Side-chain replacements in a minibinder against a MarR family regulator

The target, a MarR family winged helix-turn-helix transcriptional regulator from Actinomycetes (possibly one domain of it): MPPDRASLTAAVGAALADLQAAYDDRDRALAEALGINRTDLRCLDLIVRGGPQTATELGARLHLTRGSMTTLIDRLELAGYVERQDDPHHGRRKLVTPTETLFEALRPLLKAAVDNGHARLAKYKVAELQLIFDFLRDTLSGQSAVVEAIRAVGLRSPESQAAPLPR

The starting minibinder, 77 residues long: NTEAYKAKIFVKKEKFLYSIASEDASPSEKIFVLSLFIFKAQEKLRKNPDDPEARKVYEKYIKELEKEREEAEKELQ

Backbone model:
């Protein structure tokens, strides 16, 4: 029996949930391979994508206290993944900067992403890629609405219900 | 100034990531990688059209893409 609209809509929704779970698994595996926790990995992601930042800027984005942020950066510096560098134009300001050691440790992820992305995307025509891109863009926009709806229901924050932030 | 310093670090990072991603790649795989890095540079220029480091990266990778497209066409012959 050919799939109908309802069944395909459900399958797409299930596939998005499965994809999210797969990314969570990837992040867990990456954190384990790097010898760091999930919050540490989130910090590295912010630095790699956004470039050098102060501890204060990173702490605000991670919702960490000053003391927790200092401990996190110390841990990443000890592991060799970041370094504190003086801003050459602001001698009292330190920027947390990613190291070449971090990028070498990320090498297998980069290679896998390129190989998988190239192979899977090469079979689609341009119009099909446009449709996929439009769907993903719309889905990302919809996540903001979902977040606002959750906040409007009044669910308690994870911090009030959960254990202290990971080390 | 600080923004110029951060732009230089961005370019250094992008060159390193590109070298890793393109290692041992065929011309068609390099075209895919170059397209990803060109897209990132374009987004940076969209937000700040006067970013000289992002423009240098964009122009470099466009030239490389043209070279690799010629290599890919030769493989089809």
């Amino acid at each position: 029996m050919p799939p109908d609209r309802a069944s395909l809509t459900a399958a797409v929704g299930a596939a998005l949930a499965d994809l999210q779970a797969a990314y969570d698994d990837r992040d867990r595996a990456l954190a384990e391979a790097l010898g760091i926790n999930r919050t540490d990995l989130r910090c590295l992601d912010l630095i790699v994508r956004g470039g050098p930042q102060t501890a204060t800027e990173l702490g605000a984005r991670l919702h960490l206290t000053r003391g927790s942020m200092t401990t996190l950066i110390d841990r990443l510096e000890l592991a060799g993944y970041v370094e504190r560098q003086d801003d050459p134009h602001h001698g009292r300001r330190k920027l947390v900067t990613p190291t070449e050691t971090l990028f070498e440790a990320l090498r297998p992820l980069l290679k896998a992403a390129v190989d998988n992305g190239h192979a899977r995307l090469a079979k689609y025509k341009v119009a099909e890629l446009q449709l996929i891109f439009d769907f993903l863009r719309d889905t990302l926009s919809g996540q903001s609405a979902v977040v606002e709806a959750i906040r409007a229901v009044g669910l308690r924050s994870p911090e009030s219900q959960a254990a202290p932030l990971p080390r | 100034n600080t923004e110029a310093y951060k732009a230089k670090i961005f370019v250094k990072k992008e060159k390193f990531l590109y070298s890793i991603a393109s290692e041992d790649a065929s011309p068609s795989e390099k075209i895919f990688v170059l397209s990803l890095f060109i897209f990132k540079a374009q987004e940076k220029l969209r937000k700040n059209p006067d970013d000289p480091e992002a423009r240098k990266v964009y122009e470099k990778y466009i030239k490389e893409l043209e070279k690799e497209r010629e290599e890919a066409e030769k493989e089809l012959q």

The binder's first helix ran from the target's loop around D87 and P88, past V48 and P52, to a helical surface around F103 and L110. Its second helix met the target near V114 and H118. All structures and effects here were computed predictions, not measurements.

In round 1, the K13R+F16M+E29W variant was predicted to bind far worse than the start. Binder K13 and F16 had rested against target F103, and E29 against target H118. The variant could not be placed reliably, so the cause stayed unclear, and it was dropped.

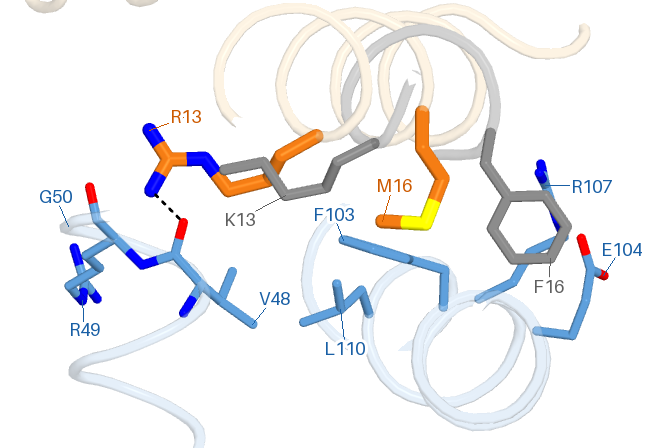
K13R and F16M near target V48, F103 and E104, with old side chains gray, new ones orange and target residues blue. Each close-up shows one of several predicted models, with close polar atoms joined by dashes; the description keeps to bonds found in a majority of the models.

For K13M+L17M+E29K in round 2, the predicted verdict was strongly favorable, and this became the best design so far. Binder M13 gave up the lysine's hydrogen bond to the target V48 backbone but nestled against V48, G51, P98 and F103. M17 kept target F103 and added V48. Where E29 had faced the like charge of target D115, K29 formed a salt bridge. Better nonpolar packing and the charge reversal may both have helped.

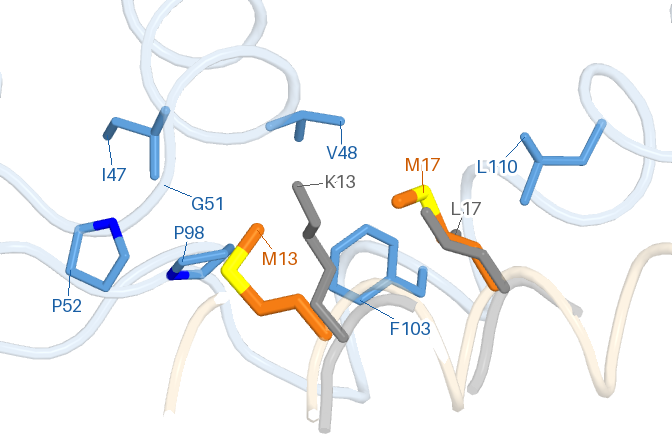
K13M and L17M beside target V48, G51, P98 and F103.

With Y5K+A21K in round 3, the complex was expected to form far less readily, and neither replacement stayed. Binder Y5 had lain against target D87, P88 and L95, while A21 only grazed target V114. No dependable arrangement emerged, so blaming the lost aromatic ring would be a guess.

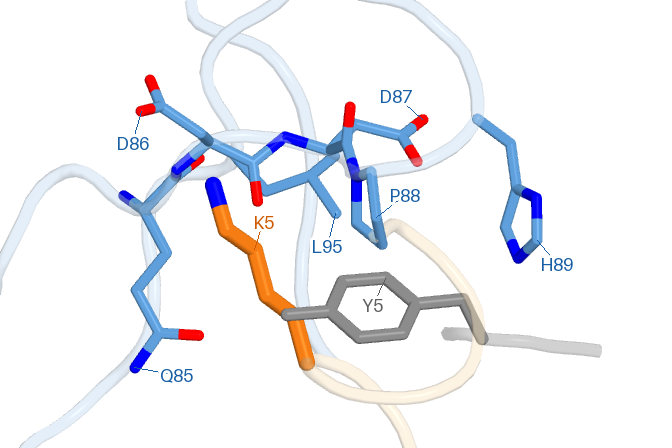
Y5K laid onto the earlier design's pose, near target D87, P88 and L95.

Round 4 brought K29A+F32I, and the modelled hold on the target was far looser, so the pair was discarded. Alanine could not keep the salt bridge to target D115, and isoleucine replaced a ring that had covered target V114, G117, H118 and L121. Either loss could have mattered, but the new binding geometry was uncertain.

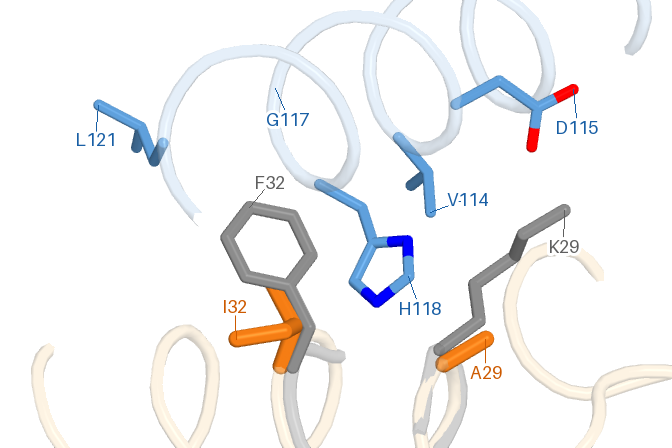
F32I and K29A laid onto the earlier design's pose, near target V114, D115, H118 and L121.

In round 5, the binder bearing I20E+A21Y fell far short of the best design so far in predicted binding. Binder I20 had sat among target F103, R107, L110 and K111. Glutamate may have been costly to bury there, or tyrosine too bulky near target V114, but this rejected variant gave no trustworthy structure to check.

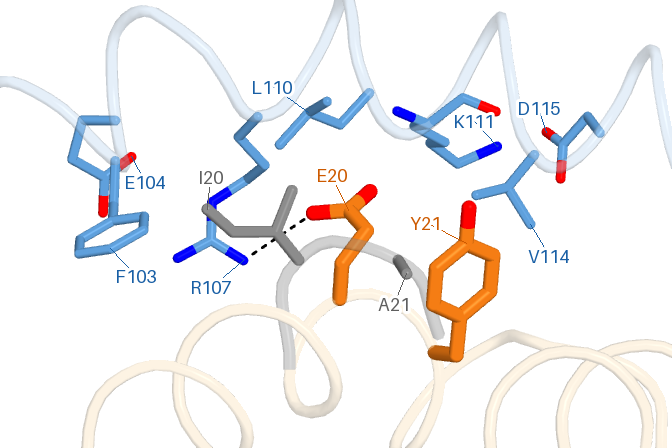
I20E and A21Y near target F103, R107, L110 and V114.

Making M17W+K29N in round 6 was predicted to compromise binding, and neither was kept. Binder W17 retained target V48 and F103 and reached L106 and L110 too. N29 hydrogen-bonded to target D115 and H118 in place of the lysine's salt bridge and packing, and binder S28 lost its hydrogen bond to H118. Those losses may have outweighed any benefit from the larger ring.

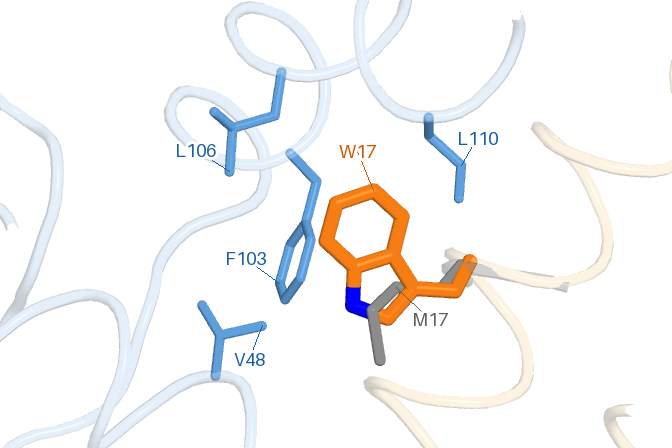
M17W among target V48, F103, L106 and L110.

The K6N+F32M variant of round 7 was computed to bind far worse and was set aside. Binder K6 had paired with target E57 and leaned on L95, whereas the shorter, neutral asparagine hardly reached the surface. M32 still met target V114 and H118 but no longer G117 or L121, suggesting that a flexible chain covered this patch less well than a flat ring.

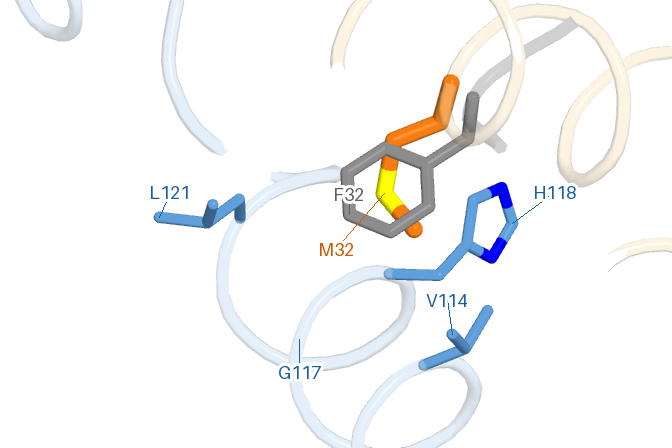
F32M facing target V114, G117, H118 and L121.

For N1S+K40R in round 8, the computed verdict was favorable, and both were carried forward. Binder N1 had only brushed target H89, while S1 made a backbone hydrogen bond to it. R40 just reached target V48, where K40 had made no stable contact. Elsewhere, binder E23 gained a salt bridge to target K111, and several packing contacts came or went, so the gain may have been partly indirect.

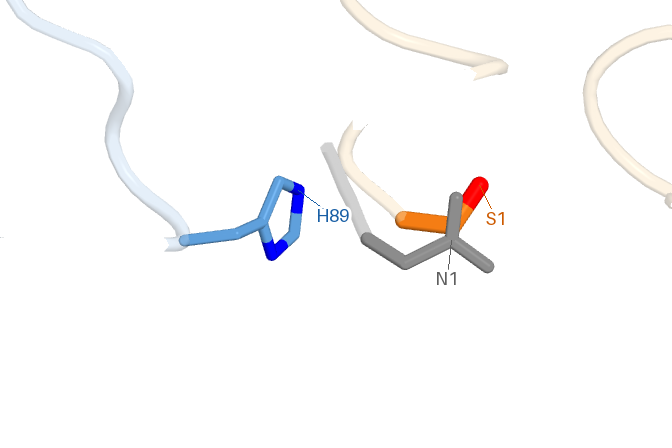
N1S next to target H89.

With I9M+A21M+E23P+F32L in round 9, the complex was predicted to form far less readily, and the set was dropped. Binder I9 had touched target P52 and T97, and E23 had formed salt bridges with target R107 and K111. Proline removed that charge, and the binder's F32 ring went too. Without a credible placement, the damage could not be apportioned.

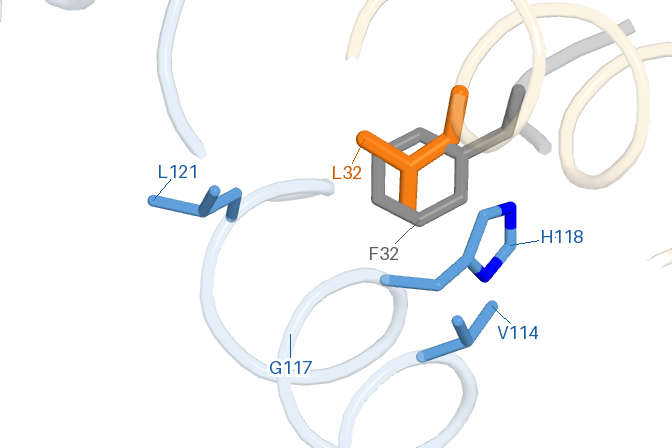
F32L near target V114, G117, H118 and L121.

Round 10 brought Y5F+F16R+A21W+S28A, and the modelled hold was about the same, so none was adopted. Binder F5 kept the tyrosine's packing against target P88 and L95. R16 added salt bridges to target E100 and E104, and W21 settled against target L110 and V114, hydrogen-bonding to the L110 backbone. A28, however, lost the serine's hydrogen bond to target H118. Gains and losses may have cancelled.

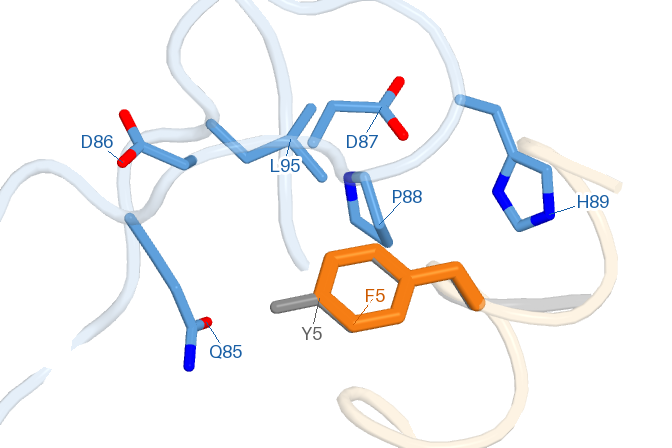
Y5F beside target Q85, P88 and L95.

In round 11, the binder bearing A4G+F10Y+F16R+D51N outperformed the best design so far in predicted binding and took its place. Like the phenylalanine, binder R16 lay against target E100 and F103, but it also formed salt bridges with E100 and E104, despite target R107 nearby. The ring at binder position 10 shifted from target G51 to G50, and binder M13 and M17 regained target V48. Positions 4 and 51 made no lasting contact before or after. The salt bridges were a plausible contributor, though F16R was never tested alone.

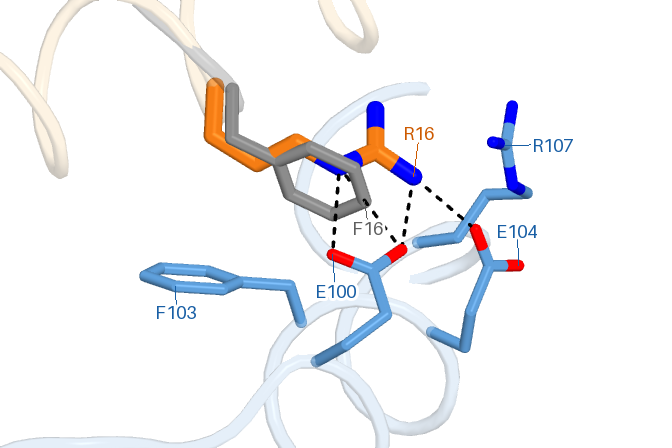
F16R among target E100, F103, E104 and R107.

Making S1Y+Y5I+K6H+I20W in round 12 was expected to compromise binding severely, and none stayed. Binder Y1 lost the hydrogen bond to target H89, I5 kept target P88 but lost Q85 and L95, and H6 hydrogen-bonded to the target P52 backbone while losing E57 and L95. W20 met target E104 instead of L110 and K111, perhaps being too large for the isoleucine's niche.

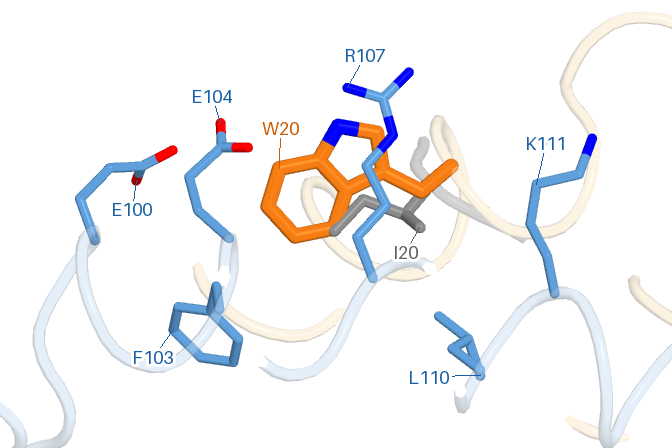
I20W near target F103, E104, R107, L110 and K111.

The I20S+E23Q+F32L+K44R variant of round 13 was predicted to bind far worse and was discarded. Of their former target partners, S20 kept only R107 and L32 only H118. Q23 hydrogen-bonded to target R107 but lacked the glutamate's salt bridges. R44 engaged target G50 just as the lysine had, so the other replacements were the likelier causes.

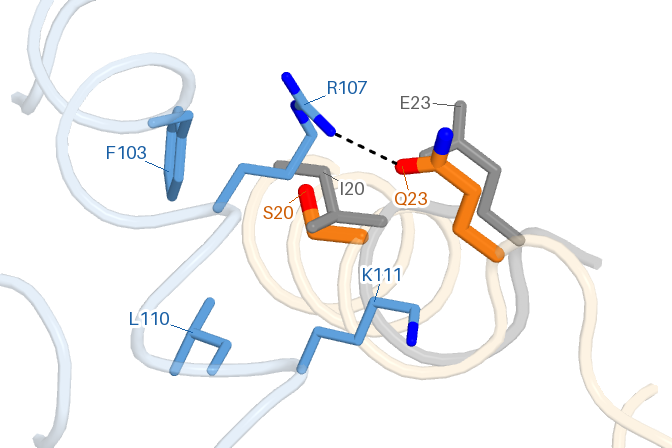
I20S and E23Q beside target F103, R107, L110 and K111.

For S1A+K6L+K29H in round 14, the predicted verdict was unfavorable, and the best design so far stood. Binder L6 preserved packing with target P52 and L95, and H29 touched target D115 and hydrogen-bonded to H118, but the lysines' salt bridges were gone. A1 lost the hydrogen bond to target H89, and binder T2 let go of target D87. Packing apparently did not make up for the missing polar interactions.

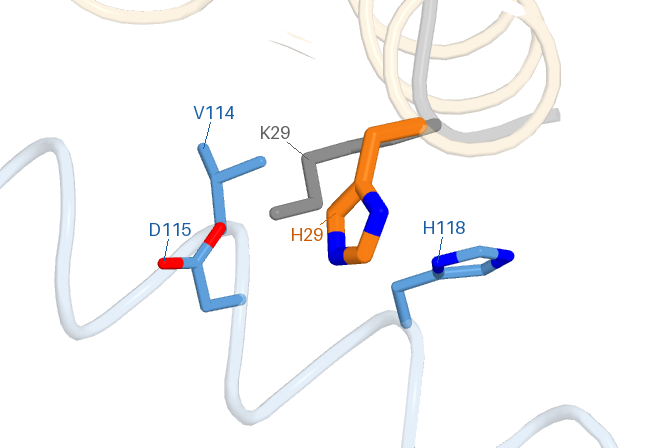
K29H facing target V114, D115 and H118.

With S1H+E23W+S28Y+K29Y in round 15, the complex was expected to form far less readily, and the set was rejected. Binder H1 merely skimmed target H89 and H90, as W23 did target R107 and K111. Both tyrosines lay against target H118, without the former hydrogen bond to it or the salt bridge to D115. Aromatic bulk seemed a poor substitute for matched polar groups.

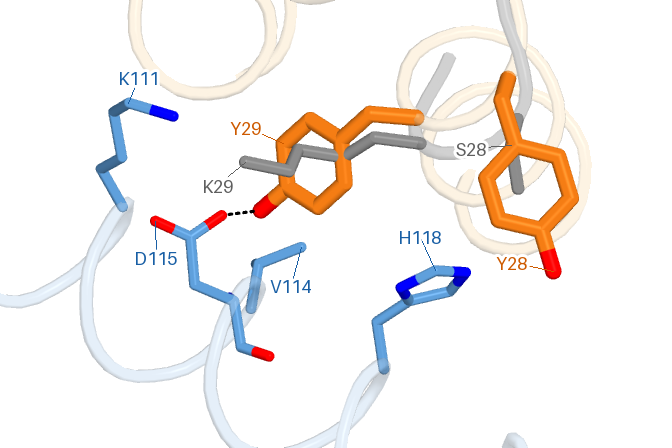
K29Y and S28Y near target V114, D115 and H118.

The best design overall came from round 11 and carried N1S+A4G+F10Y+K13M+F16R+L17M+E29K+K40R+D51N. It had a confidently modelled interface and was predicted to bind far better than the start.

Its sequence: STEGYKAKIYVKMEKRMYSIASEDASPSKKIFVLSLFIFRAQEKLRKNPDNPEARKVYEKYIKELEKEREEAEKELQ

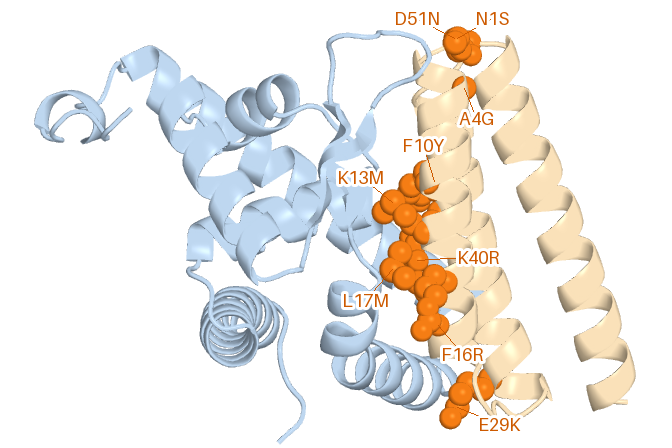
The whole final complex, with the target pale blue, the binder pale orange and side chains that differ from the start as orange spheres.

Because replacements always came in groups, the preferences at single positions remained inferences. In the middle of the interface, the predictions favored medium-sized nonpolar side chains, with binder M13, M17 and I20 around target V48, F103 and L110. Toward the ends they favored aromatic rings: tyrosine, or perhaps phenylalanine, at binder position 5 against target P88 and L95, and F32 across target V114, G117, H118 and L121.

Around that packing they favored complementary charges, with binder K6 facing target E57, R16 facing E100 and E104, E23 facing R107 and K111, and K29 facing D115. Binder S1 and S28 added hydrogen bonds to target H89 and H118, respectively. The changes to avoid, going by the predictions, were polar or oversized residues at binder position 20, nonaromatic ones at 5 or 32, and removal of the charge at 6, 23 or 29, even where the new side chain made other contacts.